# Refining a minibinder against a DUF6593 domain-containing protein

The target is a DUF6593 domain-containing protein from Agaricomycetes.

Target sequence: MSQPVYKLYFTGRDDPRNGCIVIGEDTKPIFFRFDTPDIFMGNARTAVTKGNGDMVAFFEWTGTSHPGSATIIGDRQIPMGRLVMTNLPFTPPGSRVFESSRGGRYAWRKPGNGSNAYDVRRDPPVPIGIYRRFVQWTPIGPSYAYMQYTFDDDVLLLDSLLALSLNRWLDLQGL

Starting binder sequence: MARRSRSSALDVLLDVLARFKAFARRNGGNMSPEDKEFVRRFRGVLRSLGEDNPELQEEVREIDELWFEAQ

Here is the predicted structure of the unmutated complex.
Amino acid sequence: MSQPVYKLYFTGRDDPRNGCIVIGEDTKPIFFRFDTPDIFMGNARTAVTKGNGDMVAFFEWTGTSHPGSATIIGDRQIPMGRLVMTNLPFTPPGSRVFESSRGGRYAWRKPGNGSNAYDVRRDPPVPIGIYRRFVQWTPIGPSYAYMQYTFDDDVLLLDSLLALSLNRWLDLQGL
Amino acid sequence: MARRSRSSALDVLLDVLARFKAFARRNGGNMSPEDKEFVRRFRGVLRSLGEDNPELQEEVREIDELWFEAQ
């Protein structure tokens, strides 16, 4: 008796803040887009929108690219650091932890060529997904990565994608 | 609070639909087995975009027909 496995493709631009398009398969037709318009002055803002055009979350950076806040529309506003917490007790080494608005504590952990997601309220932590860099063709252009996950909770999915986006950004910055 | 950047969001969706359409016309409409598998996998996303955006429904229907004819 296995849980379903869902798959997302990361396409558009290979930029976690701008031009990233996340699409699912027909069993769960997810569509998200991350966009960060250019700014002249003030704070950059990354919008996360669904396929119907509704914004469901946004990051507000400090300046163009320094950490700021994350807002999940209709839910909460938190410092970005709360999506990528480090050095917490009883978590695997190299984990970046986030808490879901539905409760629970989860983490992205980087193995050599990708990231694994875990439920870290459990001991040992329970795998719930993977993110892998892998180039393949899709109907809307090349995909540069995919995610597989085993939960059917769209709130957790959004939380996981926000945390992943910040993890990818921090990795690009060498942080 | 209304939808943000509705026209900008629509422009992105139109670009996505244009890419779906171009995929159907690739290689003169001859799809490999791998291409047919991708059509199967992403038809749900295409149809969901039409359901979520009534102004795009005719374009989505056209693309869905092209995908069917290319198989």

Every structure and every effect on binding described here is predicted by computation, not measured.

## Mutant 1

Problem: In the binder's first helix, V16 touches target F31, R19 touches target I140, and F20 meets target P139 and I140. In its second helix, R41 hydrogen-bonds to target Y9, forms a salt bridge with E25 and makes a backbone hydrogen bond with D26. Is predicted binding worse or better with V16L, R19L, F20L and R41L?

Solution: Worse, so the start remains the working design. The binder cannot be placed reliably, and no single change can be blamed.

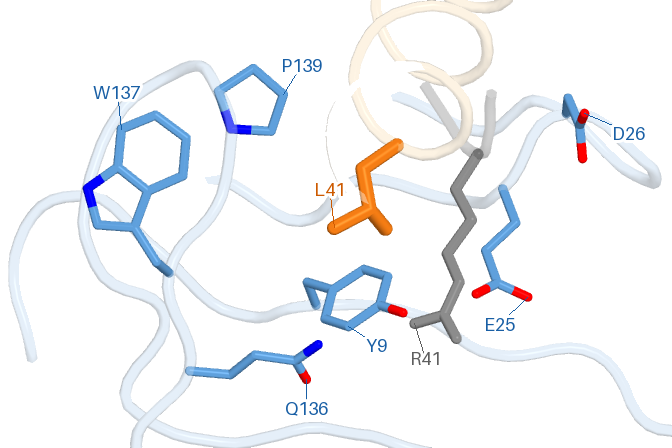
R41L near target Y9, E25, D26 and P139, with the old side chain gray, the new one orange and target residues blue. Each close-up shows one of several predicted models, with close polar atoms joined by dashes; the description keeps to bonds found in a majority of the models.

## Mutant 2

Problem: Binder R3 has no steady partner, F20 rests on target P139 and I140, R41 engages target Y9, E25 and D26, and L49 covers target F31 and G51. Would a mutant with R3S, F20Y, R41A and L49Y lose grip?

Solution: Yes, its predicted grip loosens greatly, and it is dropped. No dependable pose emerges. A tyrosine hydroxyl may be costly to bury against nonpolar surface, but that is only an inference.

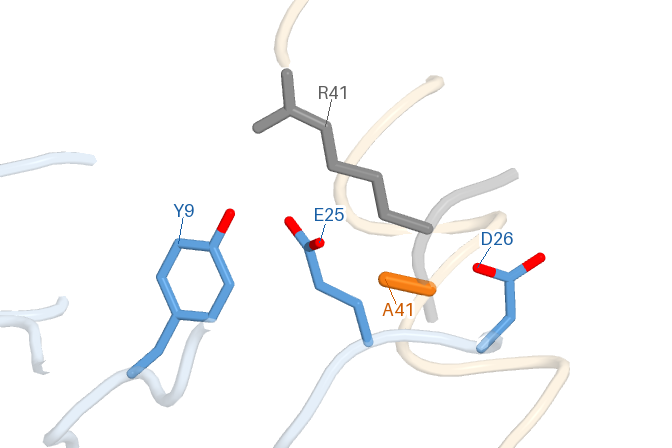
R41A, overlaid on the earlier pose, beside target Y9, E25 and D26.

## Mutant 3

Problem: Binder loop residues R3 and R4 make no lasting contact, while V16 touches target F31 and D52 touches target N52. Are R3Y, R4E, V16S and D52L tolerated without loss of affinity?

Solution: No, predicted affinity falls, and the changes are discarded. The pose is uncertain, though a polar serine may cover the ring of target F31 less well than valine.

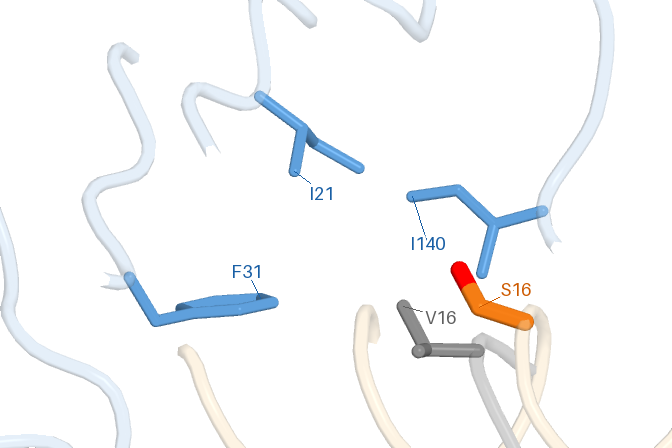
V16S, overlaid on the earlier pose, near target I21, F31 and I140.

## Mutant 4

Problem: Binder F20 touches target P139 and I140, F38 touches target W137 and P139, and R41 holds target Y9, E25 and D26. Q57, in the third helix, has no steady partner. Do F20L, F38M, R41G and Q57A compromise recognition?

Solution: Yes, modelled recognition suffers, and the working design stands. With no trustworthy placement, contacts cannot explain the loss.

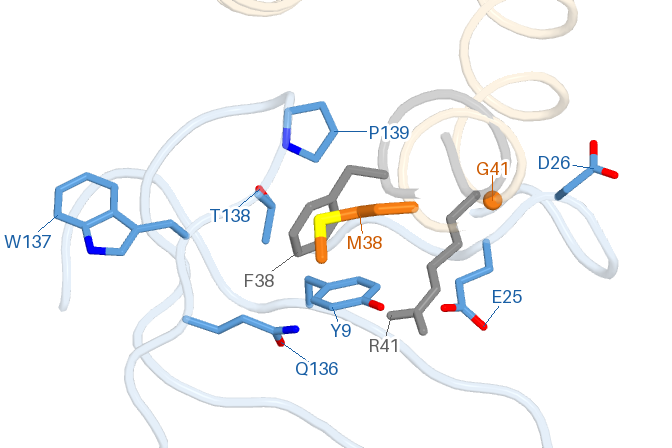
R41G and F38M near target Y9, E25, D26, W137 and P139.

## Mutant 5

Problem: Binder R4 and A24 lack steady contacts, R41 bonds to target Y9, E25 and D26, and V45, one turn along, leans on target P29. Is complex formation favoured or disfavoured by R4E, A24L, R41G and V45S?

Solution: Strongly disfavoured in the prediction, so nothing is kept. The binding arrangement is unresolved, and the cause could lie inside or outside the interface.

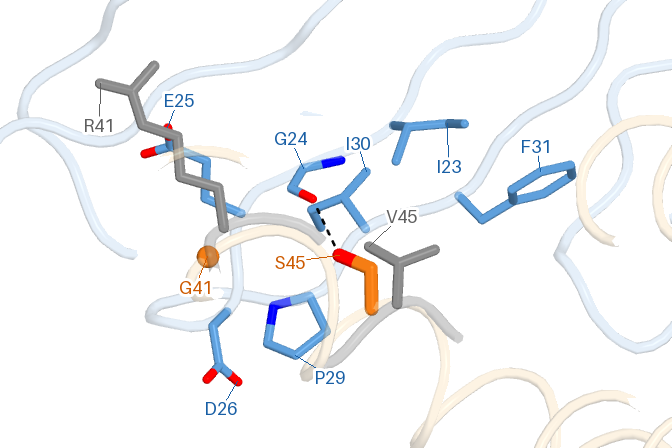
V45S and R41G beside target G24, E25, D26 and P29.

## Mutant 6

Problem: Along the binder's second helix, R40 grazes target D26, R41 engages target Y9, E25 and D26, F42 nestles among target Y9, I23, T138 and P139, and L49 meets target F31 and G51. Is binding worse or better with R40Q, R41Y, F42M and L49N?

Solution: Predicted binding is far worse, and the start is retained. No reliable pose is found. Giving up the ring at 42 and making 49 polar plausibly weakens two hydrophobic contacts at once.

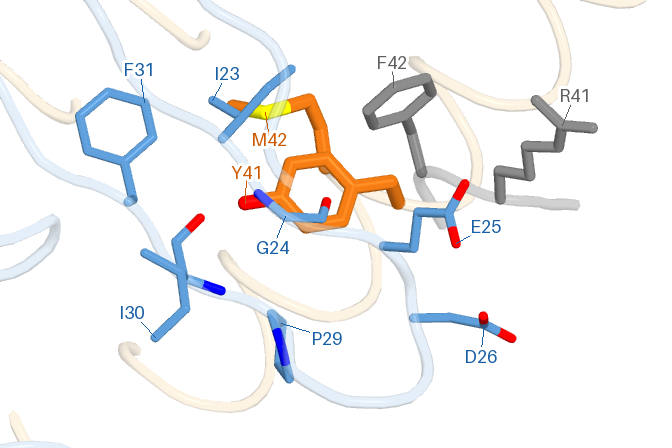
R41Y and F42M, overlaid on the earlier pose, near target I23, G24, E25 and D26.

## Mutant 7

Problem: Binder F38 touches target W137 and P139, R41 bonds to target Y9, E25 and D26, V45 touches target P29, and D52 touches target N52. Would a mutant with F38M, R41G, V45S and D52F lose grip?

Solution: No, its predicted grip tightens, and it becomes the working design. M38 fits against target Y9, T138 and P139, G41 keeps only the backbone bond to target D26, and F52 skims target N52. S45 contacts target I23 and P29 and hydrogen-bonds to the backbone of G24 and E25. Binder V16 and F42 also reach target I140, and L46 reaches target I23.

Smaller side chains may let the helix settle closer. Yet R41G and V45S also appear in mutant 5, so their company evidently matters.

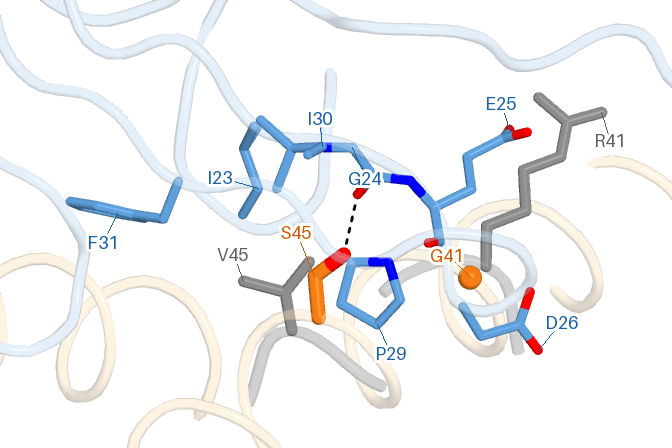
V45S and R41G beside target I23, G24, E25, D26 and P29.

## Mutant 8

Problem: Binder V16 now touches target F31 and I140, and F20 touches target P139 and I140. Are V16L and F20L tolerated without loss of affinity?

Solution: Yes, and predicted affinity even improves, so both carry forward. L16 rests on target I140, and L20 keeps both partners. Binder V12, S45 and L49 gain contact with target I21, E25 and P29 respectively, while F42 leaves target I23 and N53 loses its bond to target G51.

The leucines may fit this target loop more comfortably. Their presence in mutant 1 suggests that its loss comes from the other changes or the different background.

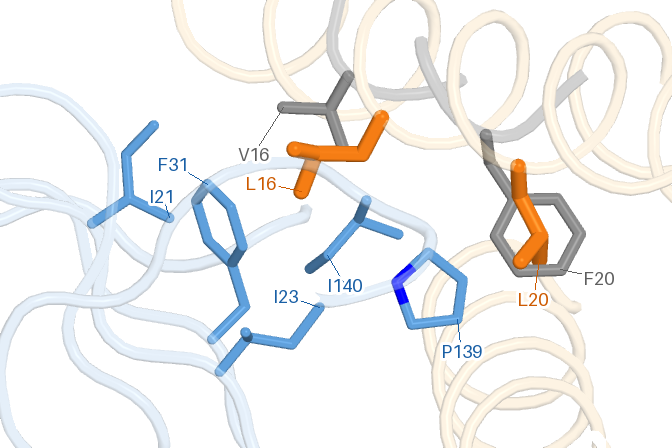
V16L and F20L near target F31, P139 and I140.

## Mutant 9

Problem: Binder L49 lies on target P29, I30 and F31, while N53, in the following loop, has no steady partner. Do L49F and N53H compromise recognition?

Solution: No, modelled recognition improves, and both join the working design. F49 covers the same patch plus target G51. H53 hydrogen-bonds to that glycine's backbone and, along with F52, presses against target N52. A broader nonpolar face and a restored hydrogen bond could each contribute.

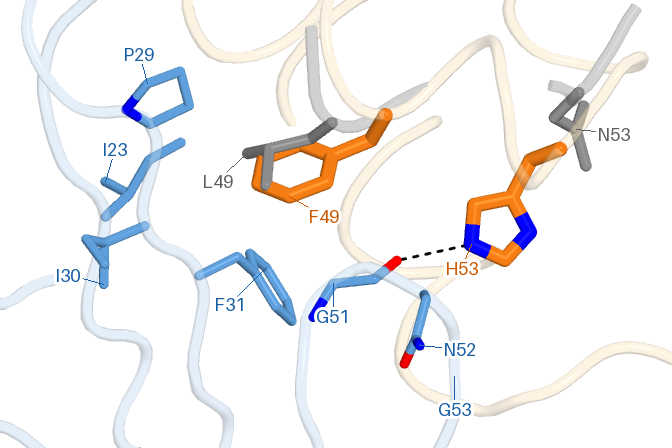
L49F and N53H against target P29, I30, F31, G51 and N52.

## Mutant 10

Problem: Binder R6 brushes target G53, and A9 only skims target F31, T49, K50, G51 and G53. V12 contacts target I21, F31 and R33, and S48 contacts target P29. Is complex formation favoured or disfavoured by R6K, A9V, V12A and S48Y?

Solution: Favoured, by prediction, and all four are adopted. V9 sits against target F31, T49 and G51, while A12 withdraws to light contact. K6 and Y48 keep their predecessors' partners, M1 reaches target M55, and F42 regains target I23. Shifting bulk from position 12 to 9 may suit the surface better, though no change is tested alone.

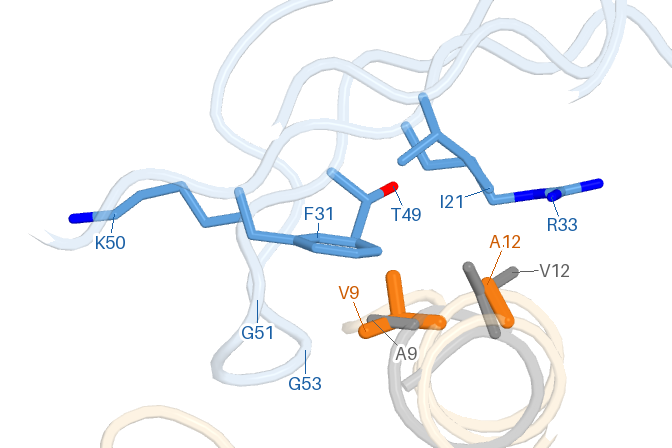
A9V and V12A near target I21, F31, R33, T49 and G51.

## Mutant 11

Problem: Binder S5, in the opening loop, touches target T49, while D15 in the first helix has no lasting contact. Is binding worse or better with S5R and D15L?

Solution: Neither; predicted binding is about the same, and the working design stays. R5 merely grazes target T49, and L15 finds no partner. Binder R19 gains a hydrogen bond to the target I140 backbone, perhaps offsetting lost contacts with target M55 and N52.

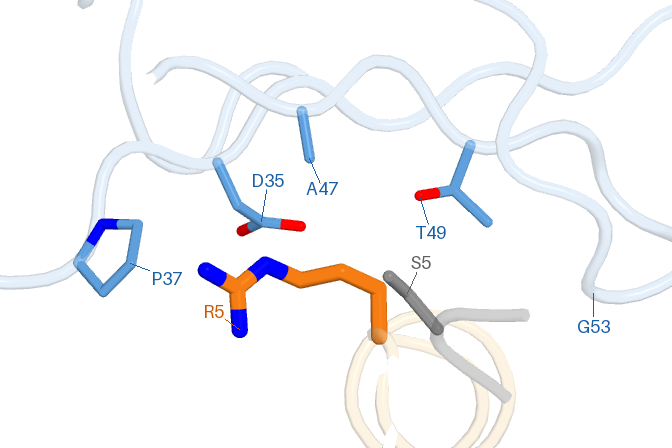
S5R near target D35, T49 and G53.

## Mutant 12

Problem: Binder F23 touches target P139, and F42 sits among target Y9, I23, T138, P139 and I140. Would a mutant with F23M and F42W lose grip?

Solution: Yes, its computed grip loosens sharply, and it is rejected. M23 still meets target P139. W42 reaches target G24 and E25 but leaves T138, while binder M1, L20 and M38 lose target M55, I140 and Y9 respectively. Tryptophan may be too large here, displacing its neighbours, although F23M could share the blame.

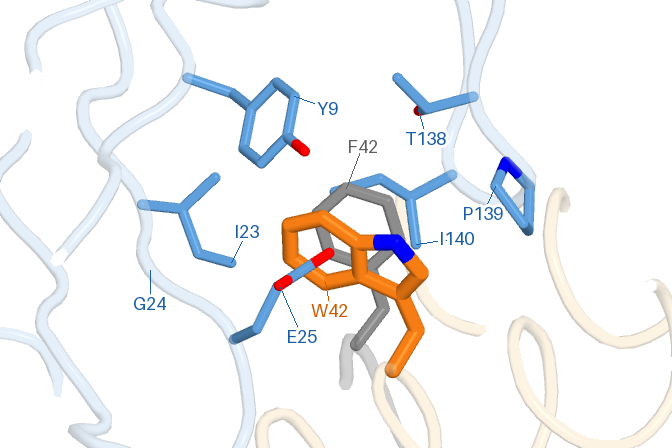
F42W among target Y9, I23, G24, E25, T138, P139 and I140.

## Mutant 13

Problem: Binder K6 lightly touches target G53, and F49 covers target P29, I30, F31 and G51. Are K6H and F49K tolerated without loss of affinity?

Solution: No, predicted affinity drops steeply, and neither is kept. The binder has no convincing placement. The likelier cause is F49K, which offers a charge to a largely nonpolar patch.

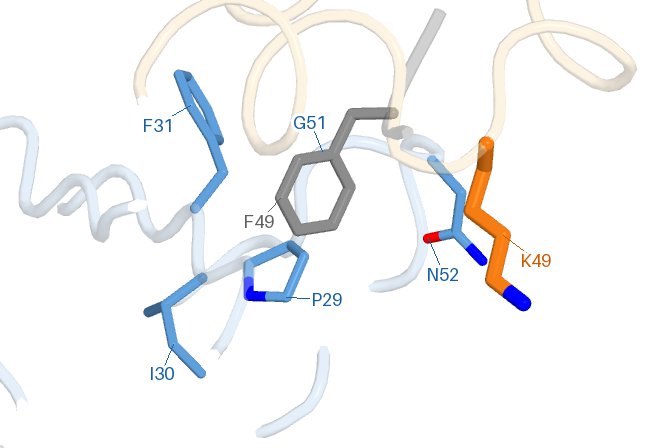
F49K near target P29, I30, F31 and G51.

## Mutant 14

Problem: Binder L16 touches target I140, and M38 touches target Y9, T138 and P139. Do L16V and M38E compromise recognition?

Solution: Yes, predicted recognition is poorer, and the working design holds. V16 still reaches target I140, but E38 retains only target P139. Added contacts from binder K6 and A12 do not compensate. A carboxylate probably suits this site less than methionine does, and shortening residue 16 may also cost something.

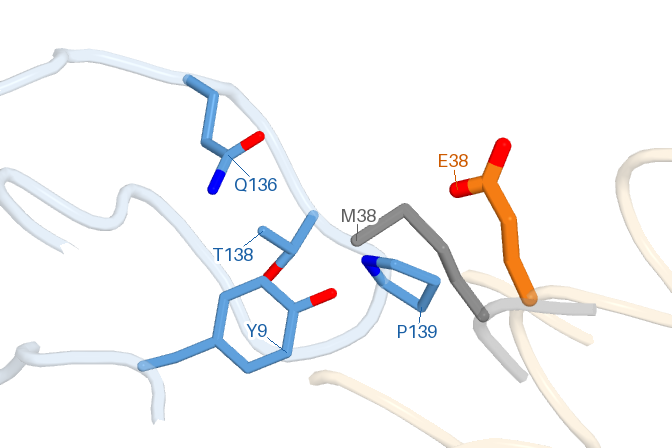
M38E near target Y9, Q136, T138 and P139.

## Mutant 15

Problem: Binder L16 rests on target I140, and R40 forms a salt bridge with target D26. Is complex formation favoured or disfavoured by L16A and R40P?

Solution: Disfavoured in the model, so both are set aside. A16 and P40 hardly reach those partners, and the salt bridge disappears. Alanine is probably too short, and proline, lacking a backbone NH, may also strain the second helix.

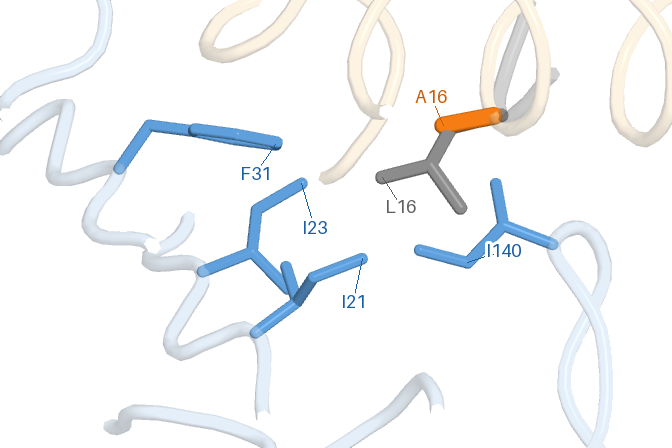
L16A near target I21, I23, F31 and I140.

## Mutant 16

Problem: Binder K6 grazes target G53, and E34 in the second helix grazes target Q136. Is binding worse or better with K6F and E34D?

Solution: Neither; computed binding is essentially unchanged, and the changes are not adopted. Neither new residue holds a target contact, and binder M1 leaves target M55. These peripheral contacts appear to matter little.

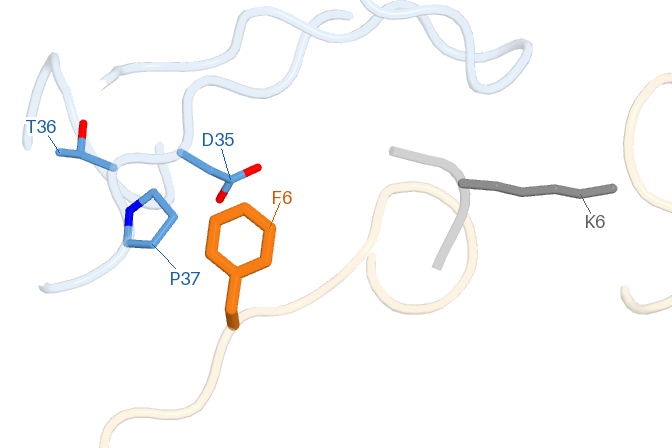
K6F, with the old binder overlaid on the new pose, near target D35, T36 and P37.

## Mutant 17

Problem: Binder S45 hydrogen-bonds to the target G24 backbone and touches E25, while F49 lies across target P29, I30, F31 and G51. Would a mutant with S45Y and F49Y lose grip?

Solution: Yes, its predicted grip is far looser, and it is discarded. Without a secure pose, the reasons are tentative: tyrosine may not fit where serine approaches the target backbone, and a hydroxyl at 49 may lack a partner.

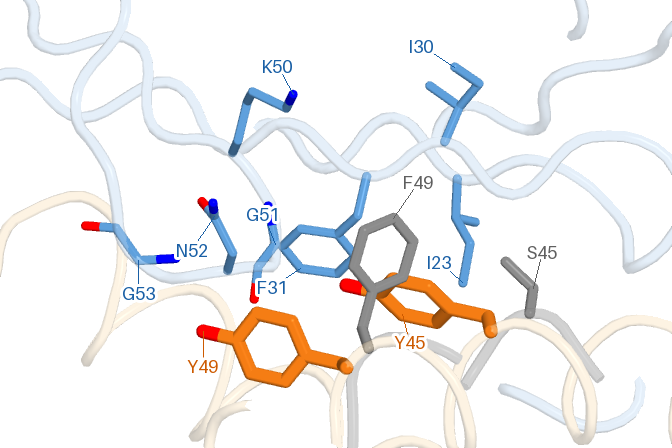
S45Y and F49Y, overlaid on the earlier pose, near target I23, I30, F31 and G51.

## Mutant 18

Problem: Binder M1 touches target M55, K6 skims target G53, F23 meets target P139, and F49 covers target P29, I30, F31 and G51. Are M1R, K6R, F23A and F49Y tolerated without loss of affinity?

Solution: No, much predicted affinity is lost, and the working design stands. The complex cannot be modelled with confidence. Tyrosine at 49 again accompanies a large loss, though removing the F23 ring could also contribute.

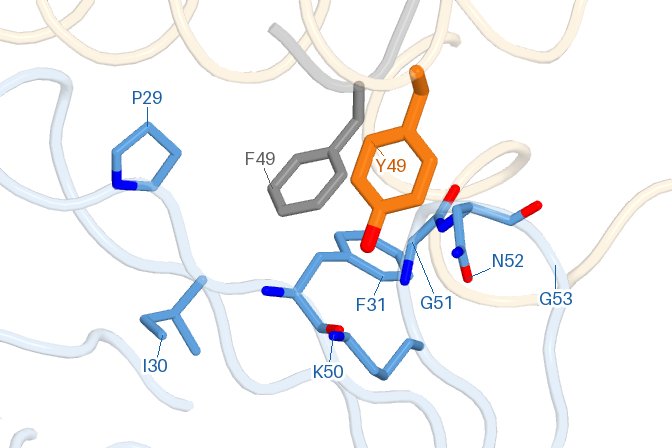
F49Y, overlaid on the earlier pose, near target P29, I30, F31 and G51.

## The final design

Mutant 10, which accumulates the changes of mutants 7 through 10, is the best overall. Its predicted binding is far better than the start's, and its interface is modelled with confidence.

Final binder sequence: MARRSKSSVLDALLDLLARLKAFARRNGGNMSPEDKEMVRGFRGSLRYFGEFHPELQEEVREIDELWFEAQ

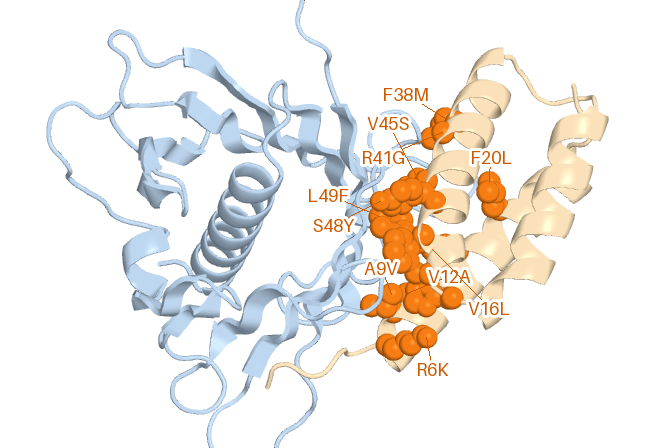
The whole final complex, with the target pale blue, the binder pale orange and side chains that differ from the start as orange spheres.

## What this target wants from a binder

The predictions favour nonpolar cover over two target patches, although each preference is inferred from changes made in groups. Around target Y9, I23 and T138 to I140, they favour binder F42 surrounded by L16, L20, F23 and M38. Around target P29 to F31, T49 and G51, they favour binder F49, supported by V9, L13 and Y48.

Between these patches, the favoured designs use small residues, G41 and S45, that hydrogen-bond to the target backbone. At the edges, binder R40 pairs with target D26, and H53 bonds to the backbone of target G51. Binder positions 5, 6, 15 and 34 appear more forgiving.

The predictions argue against charged or polar side chains at binder position 49, even tyrosine. They also suggest avoiding tryptophan at 42, a bulky ring at 45, glutamate at 38, alanine or serine at 16, proline at 40 and loss of the ring at 23.